Recognition of a Brassica DUF465 domain-containing protein by a helical minibinder

Target, a DUF465 domain-containing protein from Brassica (possibly one domain of it): MEATSTKPVEKLHELFEIRKQDHEIRKQDFEMKEKLNKQHMLETLLAKKKPLTEIEMALKNKLISEMLA

Starting minibinder, 83 residues: MSSRRRREIRRRAAILEGKAEIVRGRIAIIRKEAKEVKANGDMSEAEKEEALEELARMVIKQERIIMALQKMIKELAEELKAD

Here is the predicted structure of the unmutated complex.
Amino acid sequence: MEATSTKPVEKLHELFEIRKQDHEIRKQDFEMKEKLNKQHMLETLLAKKKPLTEIEMALKNKLISEMLA
Amino acid sequence: MSSRRRREIRRRAAILEGKAEIVRGRIAIIRKEAKEVKANGDMSEAEKEEALEELARMVIKQERIIMALQKMIKELAEELKAD
């Protein structure tokens, strides 16, 4: 029977790995939310019946370019 | 949870991954079409703009399908961890 204890260095490594995994999850969530925001903005701009302002037109063209790149 | 249930969950996740790959292929085709529209010398700038807007709408629909599939796959993975 082997009695083992977690050395301080091994425990720190486990904590770093947990923090790294949490960072990856938060990064993926942010990227998904950013994508949803861009989709919503483009749909709104494409649905407008009135002529777009110069700023709105530039945003529309940028979003289309990113979507189709 | 039983071994049979775990295999069923993995099978369902694999089917969903396959569907997501198909949708990614559709997006690649749409992007290829967008390049062809941009390069089309027979289209006016207004015609190109209209076509690119339509292609972007199509990509939005496909991206939403992928997001829904990814959520379903994540929920299945969480069921395996609840073992």
């Amino acid at each position: 029977m082997e009695a083992t204890s977690t050395k301080p260095v091994e425990k720190l490594h486990e904590l770093f790995e947990i923090r790294k995994q949490d960072h990856e999850i938060r990064k993926q969530d942010f990227e998904m939310k950013e994508k949803l925001n861009k989709q919503h903005m483009l749909e709104t701009l494409l649905a407008k019946k009135k002529p777009l302002t110069e700023i709105e037109m530039a945003l529309k063209n940028k979003l289309i370019s990113e979507m189709l790149a | 949870m039983s071994s049979r249930r775990r295999r069923e969950i993995r099978r369902r996740a694999a089917i969903l991954e396959g569907k997501a790959e198909i949708v990614r292929g559709r997006i690649a085709i749409i992007r290829k079409e967008a390049k062809e529209v941009k390069a089309n010398g027979d289209m006016s700038e207004a015609e190109k703009e209209e076509a690119l807007e339509e292609l972007a709408r199509m990509v939005i629909k496909q991206e939403r399908i992928i997001m829904a599939l990814q959520k379903m796959i994540k929920e299945l993975a969480e069921e395996l961890k609840a073992d």

All structures and binding outcomes described here came from computation, and none was measured.

The starting site lay on a helical surface of the target, where nonpolar L36, L42, L46, I64, M67 and L68 were interspersed with polar K35, Q39, E43 and K60. The binder laid its second helix along this surface, while its first helix reached the end of the target chain, at M67 to A69. Each step made substitutions in the baseline, the best design up to that point. Substituted residues always belong to the binder.

Step 1. R31F/E63W/M67D altered both helices. Binder R31 had hydrogen-bonded to the backbone of target M67 and A69, E63 had met target K35 and Q39, and binder M67 had rested on target K35 and L36. Under this variant, interaction was predicted to be strongly disfavoured. F31 and W63 made packing contacts without the hydrogen bonds, and D67 found no steady partner. Both polar and nonpolar losses probably contributed.

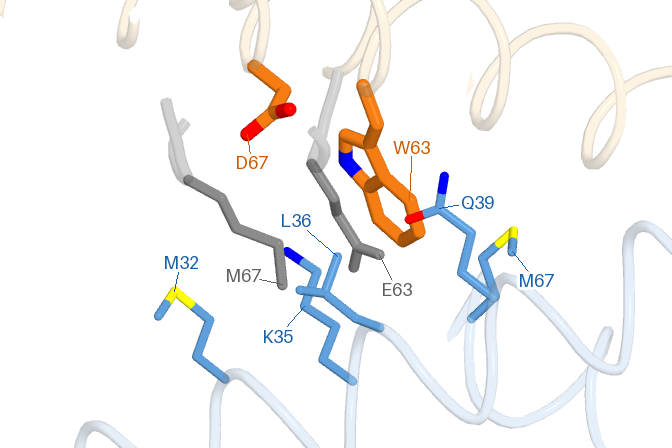
E63W and M67D beside target M32, K35, L36, Q39 and M67, with old side chains gray, new ones orange and target residues blue. Each close-up shows one of several predicted models, with close polar atoms joined by dashes; the text goes by what most predictions agree on, which may be fewer bonds.

Step 2. L55W/R64T, in helix 2, replaced a leucine lying against target L68 and an arginine paired with target E43. Predicted binding was down against the baseline. W55 still met L68, but T64 only grazed target Q39. Threonine is short and uncharged, so the missing salt bridge was a plausible cause.

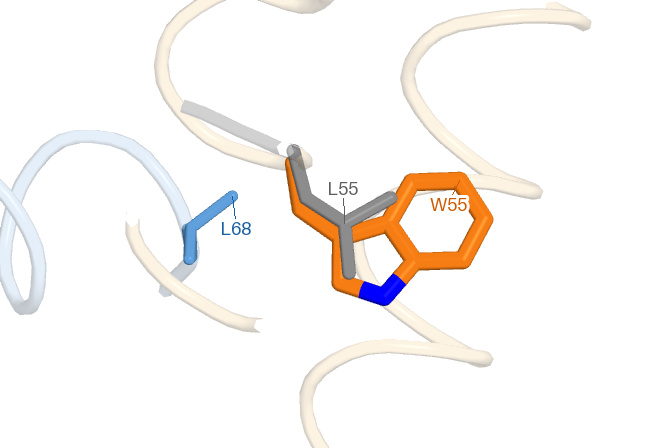
L55W beside target L68.

Step 3. I60N/E63N changed the centre of the interface, where I60 had nestled among target Q39, L42, E43 and M67, and E63 had engaged target K35 and Q39. With the pair introduced, computed affinity fell sharply. N60 held only target Q39, bonding to its backbone, and N63 made little contact. A small amide was probably a poor match for the nonpolar side chains around position 60.

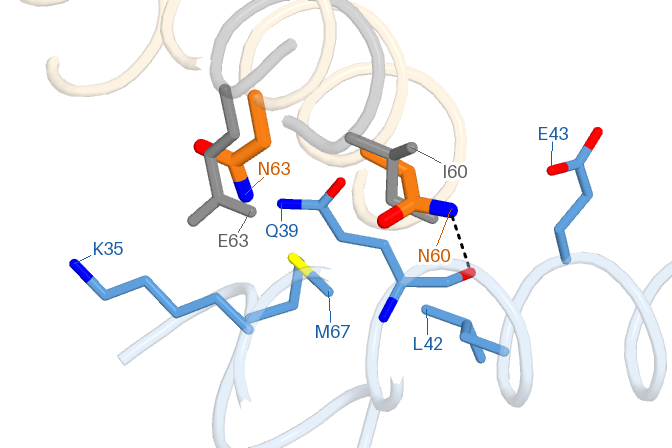
I60N and E63N among target K35, Q39, L42, E43 and M67.

Step 4. R31M/L55M/A56W replaced the arginine bonded to the target's terminal backbone, the leucine on target L68 and the alanine against target I64. Interaction was predicted to be heavily disfavoured. No reliable arrangement of the complex emerged, so new contacts could not be read. Tryptophan may have been too large for the space that alanine had filled.

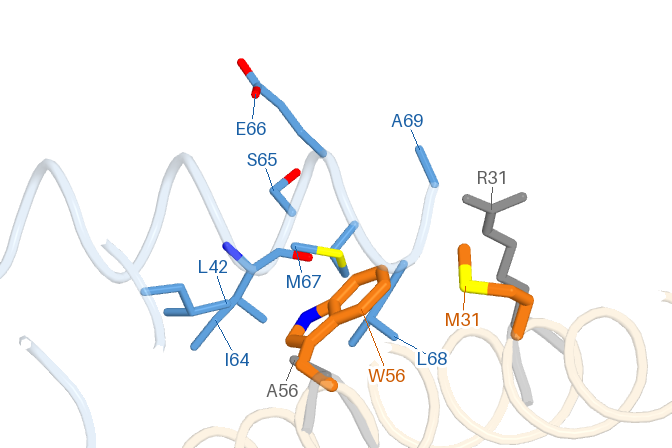
A56W and R31M laid onto the baseline pose, near target L42 and I64 to A69.

Step 5. E63K/M67V reversed the charge of a residue touching target K35 and Q39, and shortened one resting on target K35 and L36. Modelled binding was far below the baseline. K63 lay against target M67 with no bond to Q39, and V67 scarcely reached target L36. Lost reach and a positive charge near target K35 were both possible penalties.

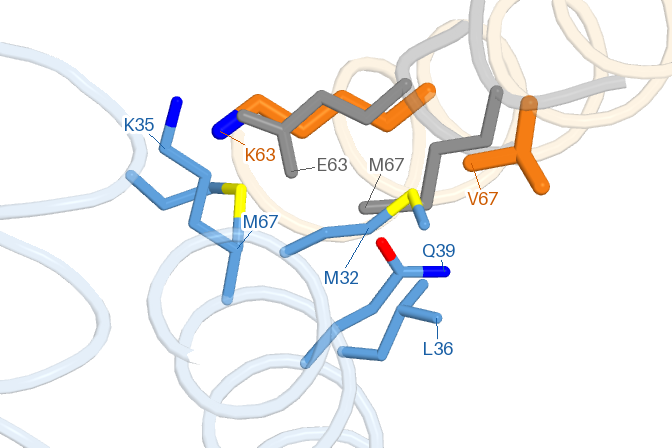
E63K and M67V near target M32, K35, L36, Q39 and M67.

Step 6. A56S/V59K put polar groups where helix 2 had touched target I64 and M67. With these introduced, predicted affinity fell. S56 met target L68 instead, and K59 bonded to the backbone of target M67, while binder R31 lost that same bond and its packing on L68. The lysine may simply have displaced an existing partner.

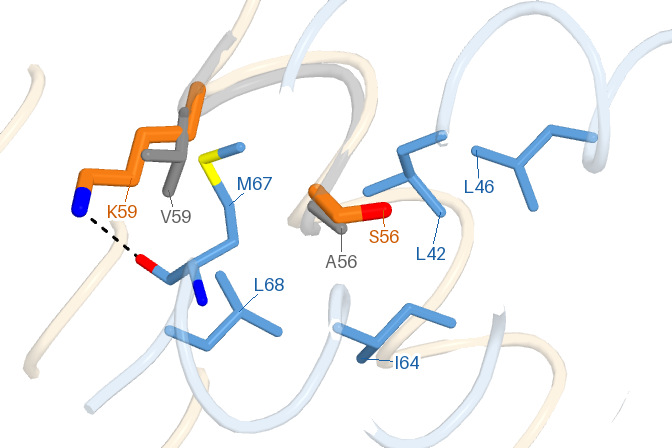
A56S and V59K near target L42, L46, I64, M67 and L68.

Step 7. R64E/M67R replaced the salt-bridge partner of target E43 and the methionine on target K35 and L36. Under this variant, the modelled interaction was disfavoured. R67 kept contact with target L36 and bonded to Q39, a bond that binder E63 lost. E64 sat close to target E43, probably turning an attraction into a repulsion.

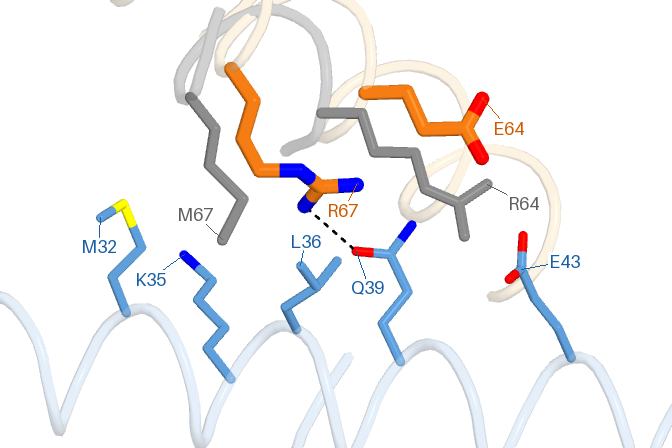
M67R and R64E near target K35, L36, Q39 and E43.

Step 8. R31Q/Q70I/D83N changed the arginine holding the target's chain end, a helix 2 glutamine that brushed target M32, and a terminal residue with no steady partner. Computed binding was down relative to the baseline. Q31 kept the backbone bond to target M67 but not that to A69, and I70 settled on target M32. These mixed changes did not clearly explain the decline.

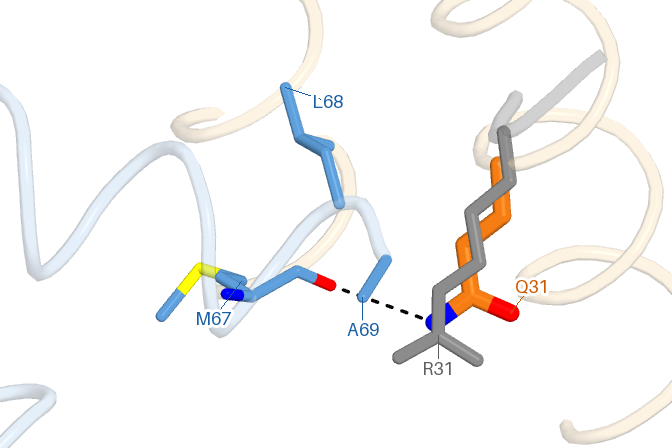
R31Q beside target M67, L68 and A69.

Step 9. R31K/A56L/I60V/E63A altered residues that had met, respectively, the target's terminal backbone, its I64, its patch around L42, and its K35 and Q39. With all four introduced, expected affinity fell steeply. The binder could not be placed with confidence. Crowding at 56 and lost reach at 60 and 63 were conceivable causes, but could not be separated.

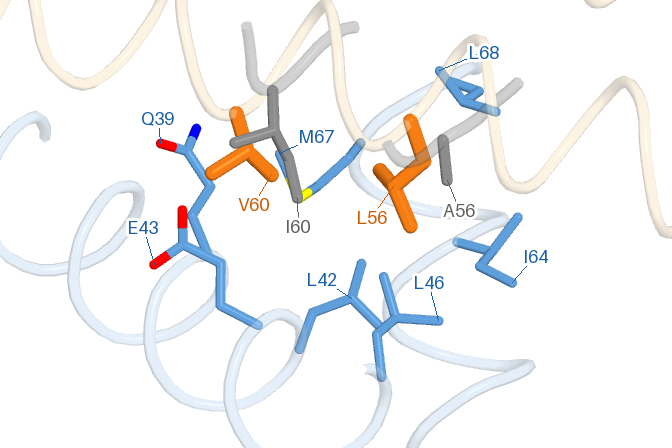
I60V and A56L near target Q39, L42, E43, L46, I64 and M67.

Step 10. A34M/E53K/M67A/Q70H spanned both helices. Binder A34 had touched target L68, E53 target L46 and K60, M67 target K35 and L36, and Q70, faintly, target M32. Interaction was predicted to be disfavoured. The binder shifted: H70 engaged target Q28, D29 and M32, but K53 made no salt bridge, and binder L52, L55 and A56 left their former partners, target L68 and I64. The new contacts apparently did not repay those losses.

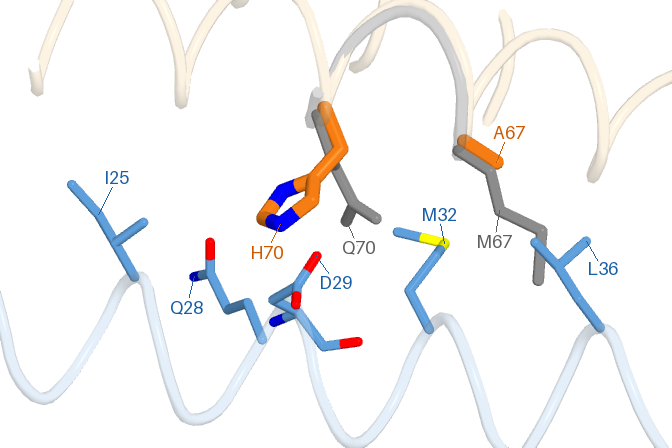
M67A and Q70H near target Q28, D29, M32 and L36, with the old binder laid onto the new pose.

Step 11. R24K/K35R/E63H exchanged two helix 1 residues that lacked steady contacts, along with the glutamate facing target K35 and Q39. Predicted binding was lower than the baseline. K24 and R35 stayed unengaged, and H63 preserved both the packing on target K35 and the bond to Q39. The contacts left this result unexplained.

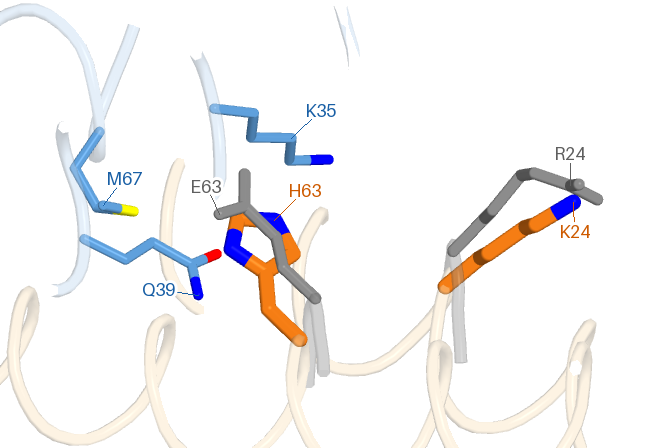
E63H and R24K with target K35, Q39 and M67.

Step 12. R31G/E49D/A56K removed the side chain bonded to the target's terminal backbone, shortened the partner of target K60 and enlarged the alanine on target I64. With these introduced, modelled affinity dropped greatly. No dependable pose was found. Glycine tends to loosen helices, and lysine would have brought bulk and charge to a nonpolar contact, so either may have contributed.

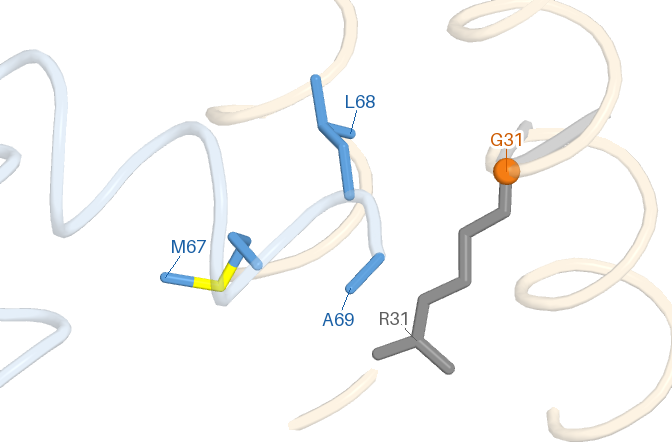
R31G laid onto the baseline pose, beside target M67, L68 and A69.

Step 13. R31K/E53R/V59Y/E63L replaced the polar partners of the target's chain end, K60 and Q39, together with the valine on target M67. Under this variant, the computed interaction was strongly disfavoured. The geometry of the complex was too uncertain to assign contacts or single out a cause.

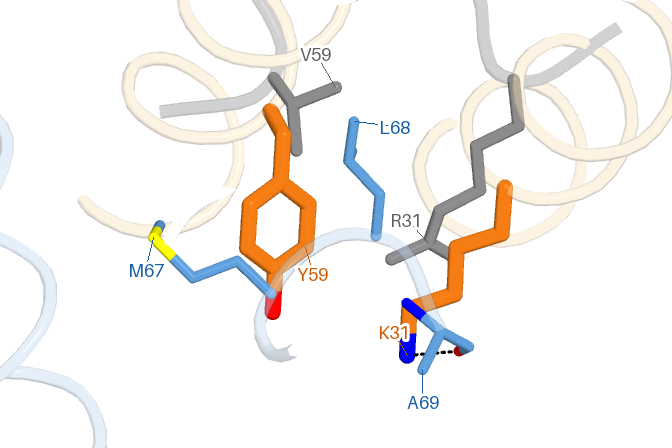
R31K and V59Y near target M67, L68 and A69.

Step 14. I30V/A34P changed two helix 1 residues facing target L68, which I30 had skimmed and A34 had pressed against. Expected binding was far down on the baseline, and no trustworthy pose resulted. Proline lacks the amide hydrogen that a helix needs, making distortion of helix 1 the likeliest explanation, although A34P was not tested alone.

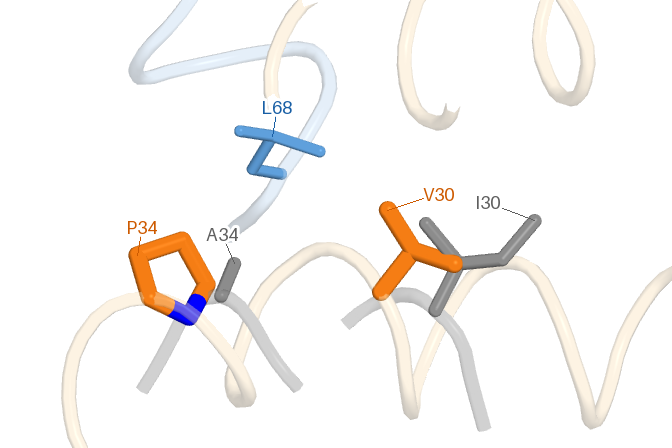
A34P and I30V laid onto the baseline pose, beside target L68.

Step 15. R31Q/E53I/L55K replaced the arginine bonded to target M67 and A69, the glutamate touching target L46 and K60, and the leucine on target L68. With these introduced, predicted affinity rose, and the variant became the baseline. Q31 retained the backbone bond to target M67, I53 lay on target L46 without the salt bridge, and K55 still met target L68, presumably through its hydrocarbon stem. Isoleucine may have suited L46 better. R31Q had also featured in the decline at step 8, so its own contribution was unclear.

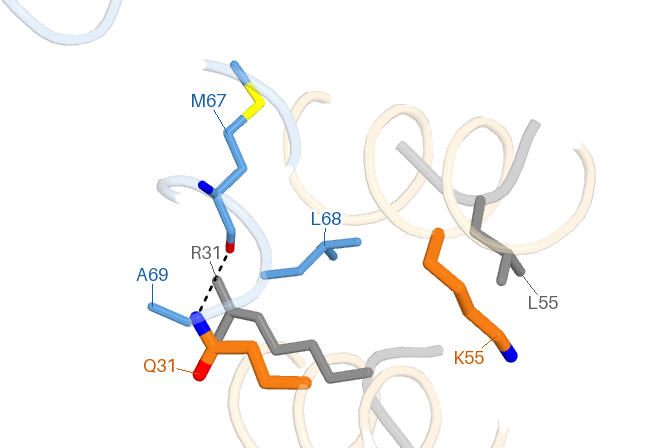
R31Q and L55K beside target M67, L68 and A69.

Step 16. Q70I/A77L lay farther along helix 2, where Q70 and A77 had only grazed target M32 and I25. Interaction was predicted to be favoured, and both substitutions were carried forward. I70 fitted against target I25, Q28, D29 and M32, L77 met target Q21 and I25, and binder R24 gained a bond to target Q28. The nonpolar side chains, two turns apart, probably lengthened the packed face. Q70I had touched only M32 in step 8, suggesting that its value depended on the accompanying residues.

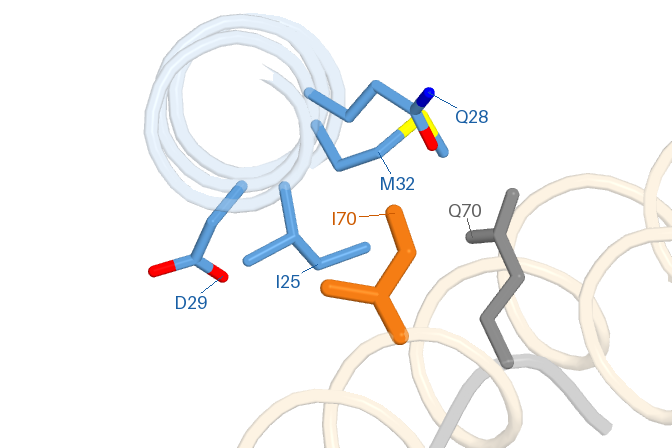
Q70I among target I25, Q28, D29 and M32.

Step 17. I60M/E63N/K74Q/K81L ran along helix 2. In this baseline I60 touched target Q39 and M67, and E63 engaged target M32, K35 and Q39. K74 and K81 formed salt bridges with target D29 and D22, but lay near the like charges of target K33 and R26. Computed binding was up on the baseline, and all four were kept. M60 additionally reached target L42 and E43, N63 bonded to target Q39, Q74 stayed on target I25 and D29, and L81 covered target I18 and D22. Fuller packing and less repulsion plausibly outweighed the lost salt bridges.

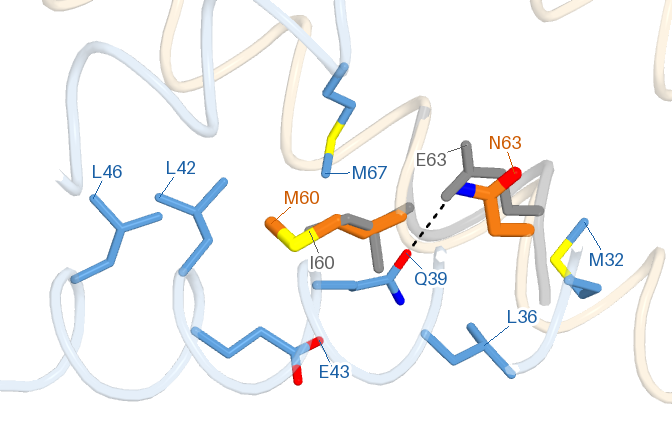
I60M and E63N among target M32, L36, Q39, L42, E43 and M67.

Step 18. M60R/I73M/Q74N/L81V changed the methionine amid target Q39, L42, E43 and M67, two residues on target I25, and the leucine on target I18 and D22. With these introduced, modelled affinity fell. M73 kept its partner, but R60 lost target L42 and M67, N74 lost target D29, and V81 had no steady contact. Binder R64 also gave up target E43, which paired with binder R57 instead. A charge at 60 and shorter side chains at 74 and 81 probably loosened the fit.

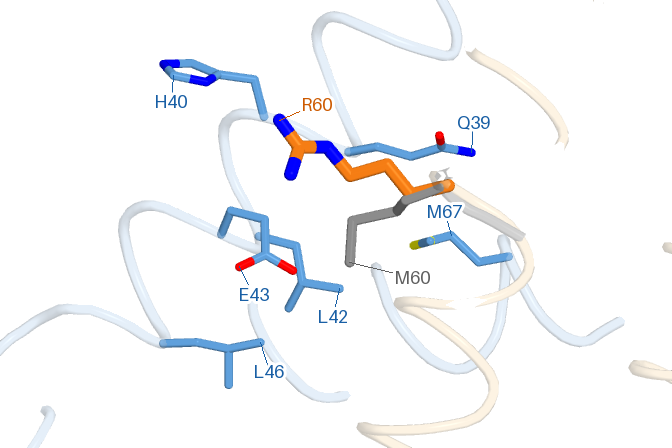
M60R among target Q39, H40, L42, E43, L46 and M67.

Step 19. Q31R/K38Y, in helix 1, restored arginine where glutamine had engaged target M67 and L68, and replaced a lysine with no steady partner. Interaction was predicted to be essentially unaffected, and the baseline stood. R31 reproduced the glutamine's contacts, while Y38 merely brushed target I64 and S65. Either arginine or glutamine appeared able to supply the backbone hydrogen bond.

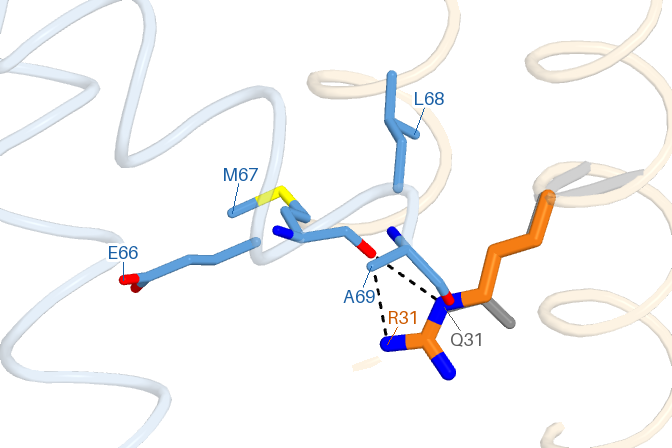
Q31R beside target E66, M67, L68 and A69.

The best design came from step 17 and carried R31Q/E53I/L55K/I60M/E63N/Q70I/K74Q/A77L/K81L. Its predicted binding was far better than that of the starting design, and its interface was modelled with confidence.

Final sequence: MSSRRRREIRRRAAILEGKAEIVRGRIAIIQKEAKEVKANGDMSEAEKEEALIEKARMVMKQNRIIMALIKMIQELLEELLAD

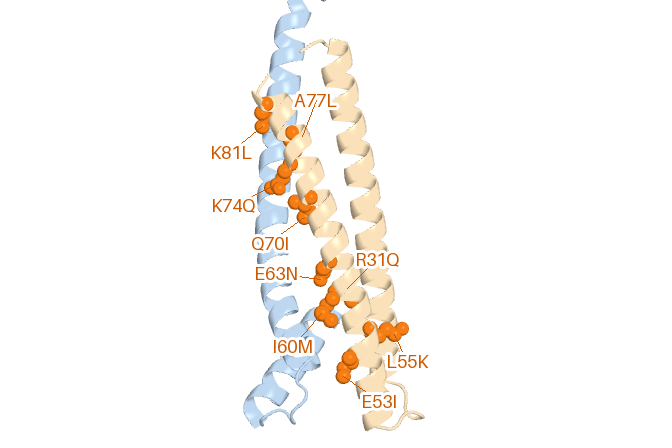
The whole final complex, with the target pale blue, the binder pale orange and side chains that differ from the start as orange spheres.

Taken together, the predictions favoured a long, largely nonpolar stripe on binder helix 2. It ran from I53 on target L46, through M60 on target L42 and M67, to binder M67 and I70 around target M32, then I73 and L77 on target I25, and L80 and L81 on target I18. Polar partners flanked it: glutamine or arginine at 31 for the backbone of target M67, N63 for target Q39, and salt bridges from E49 to target K60, R64 to target E43, and R6 and R10 to target E14. Neutral residues at 74 and 81 appeared to suit the target's mixed charges there.

The predictions disfavoured variants with a polar or shortened side chain at 60, a replacement for the binder's M67 or R64, or a replacement for the small alanines at 34 and 56, including proline at 34. Because substitutions always came in groups, these preferences remained inferences about individual positions. The pattern they supported was nonpolar side chains long enough to reach the target, small residues where the chains lay close, and no like charges facing across the interface.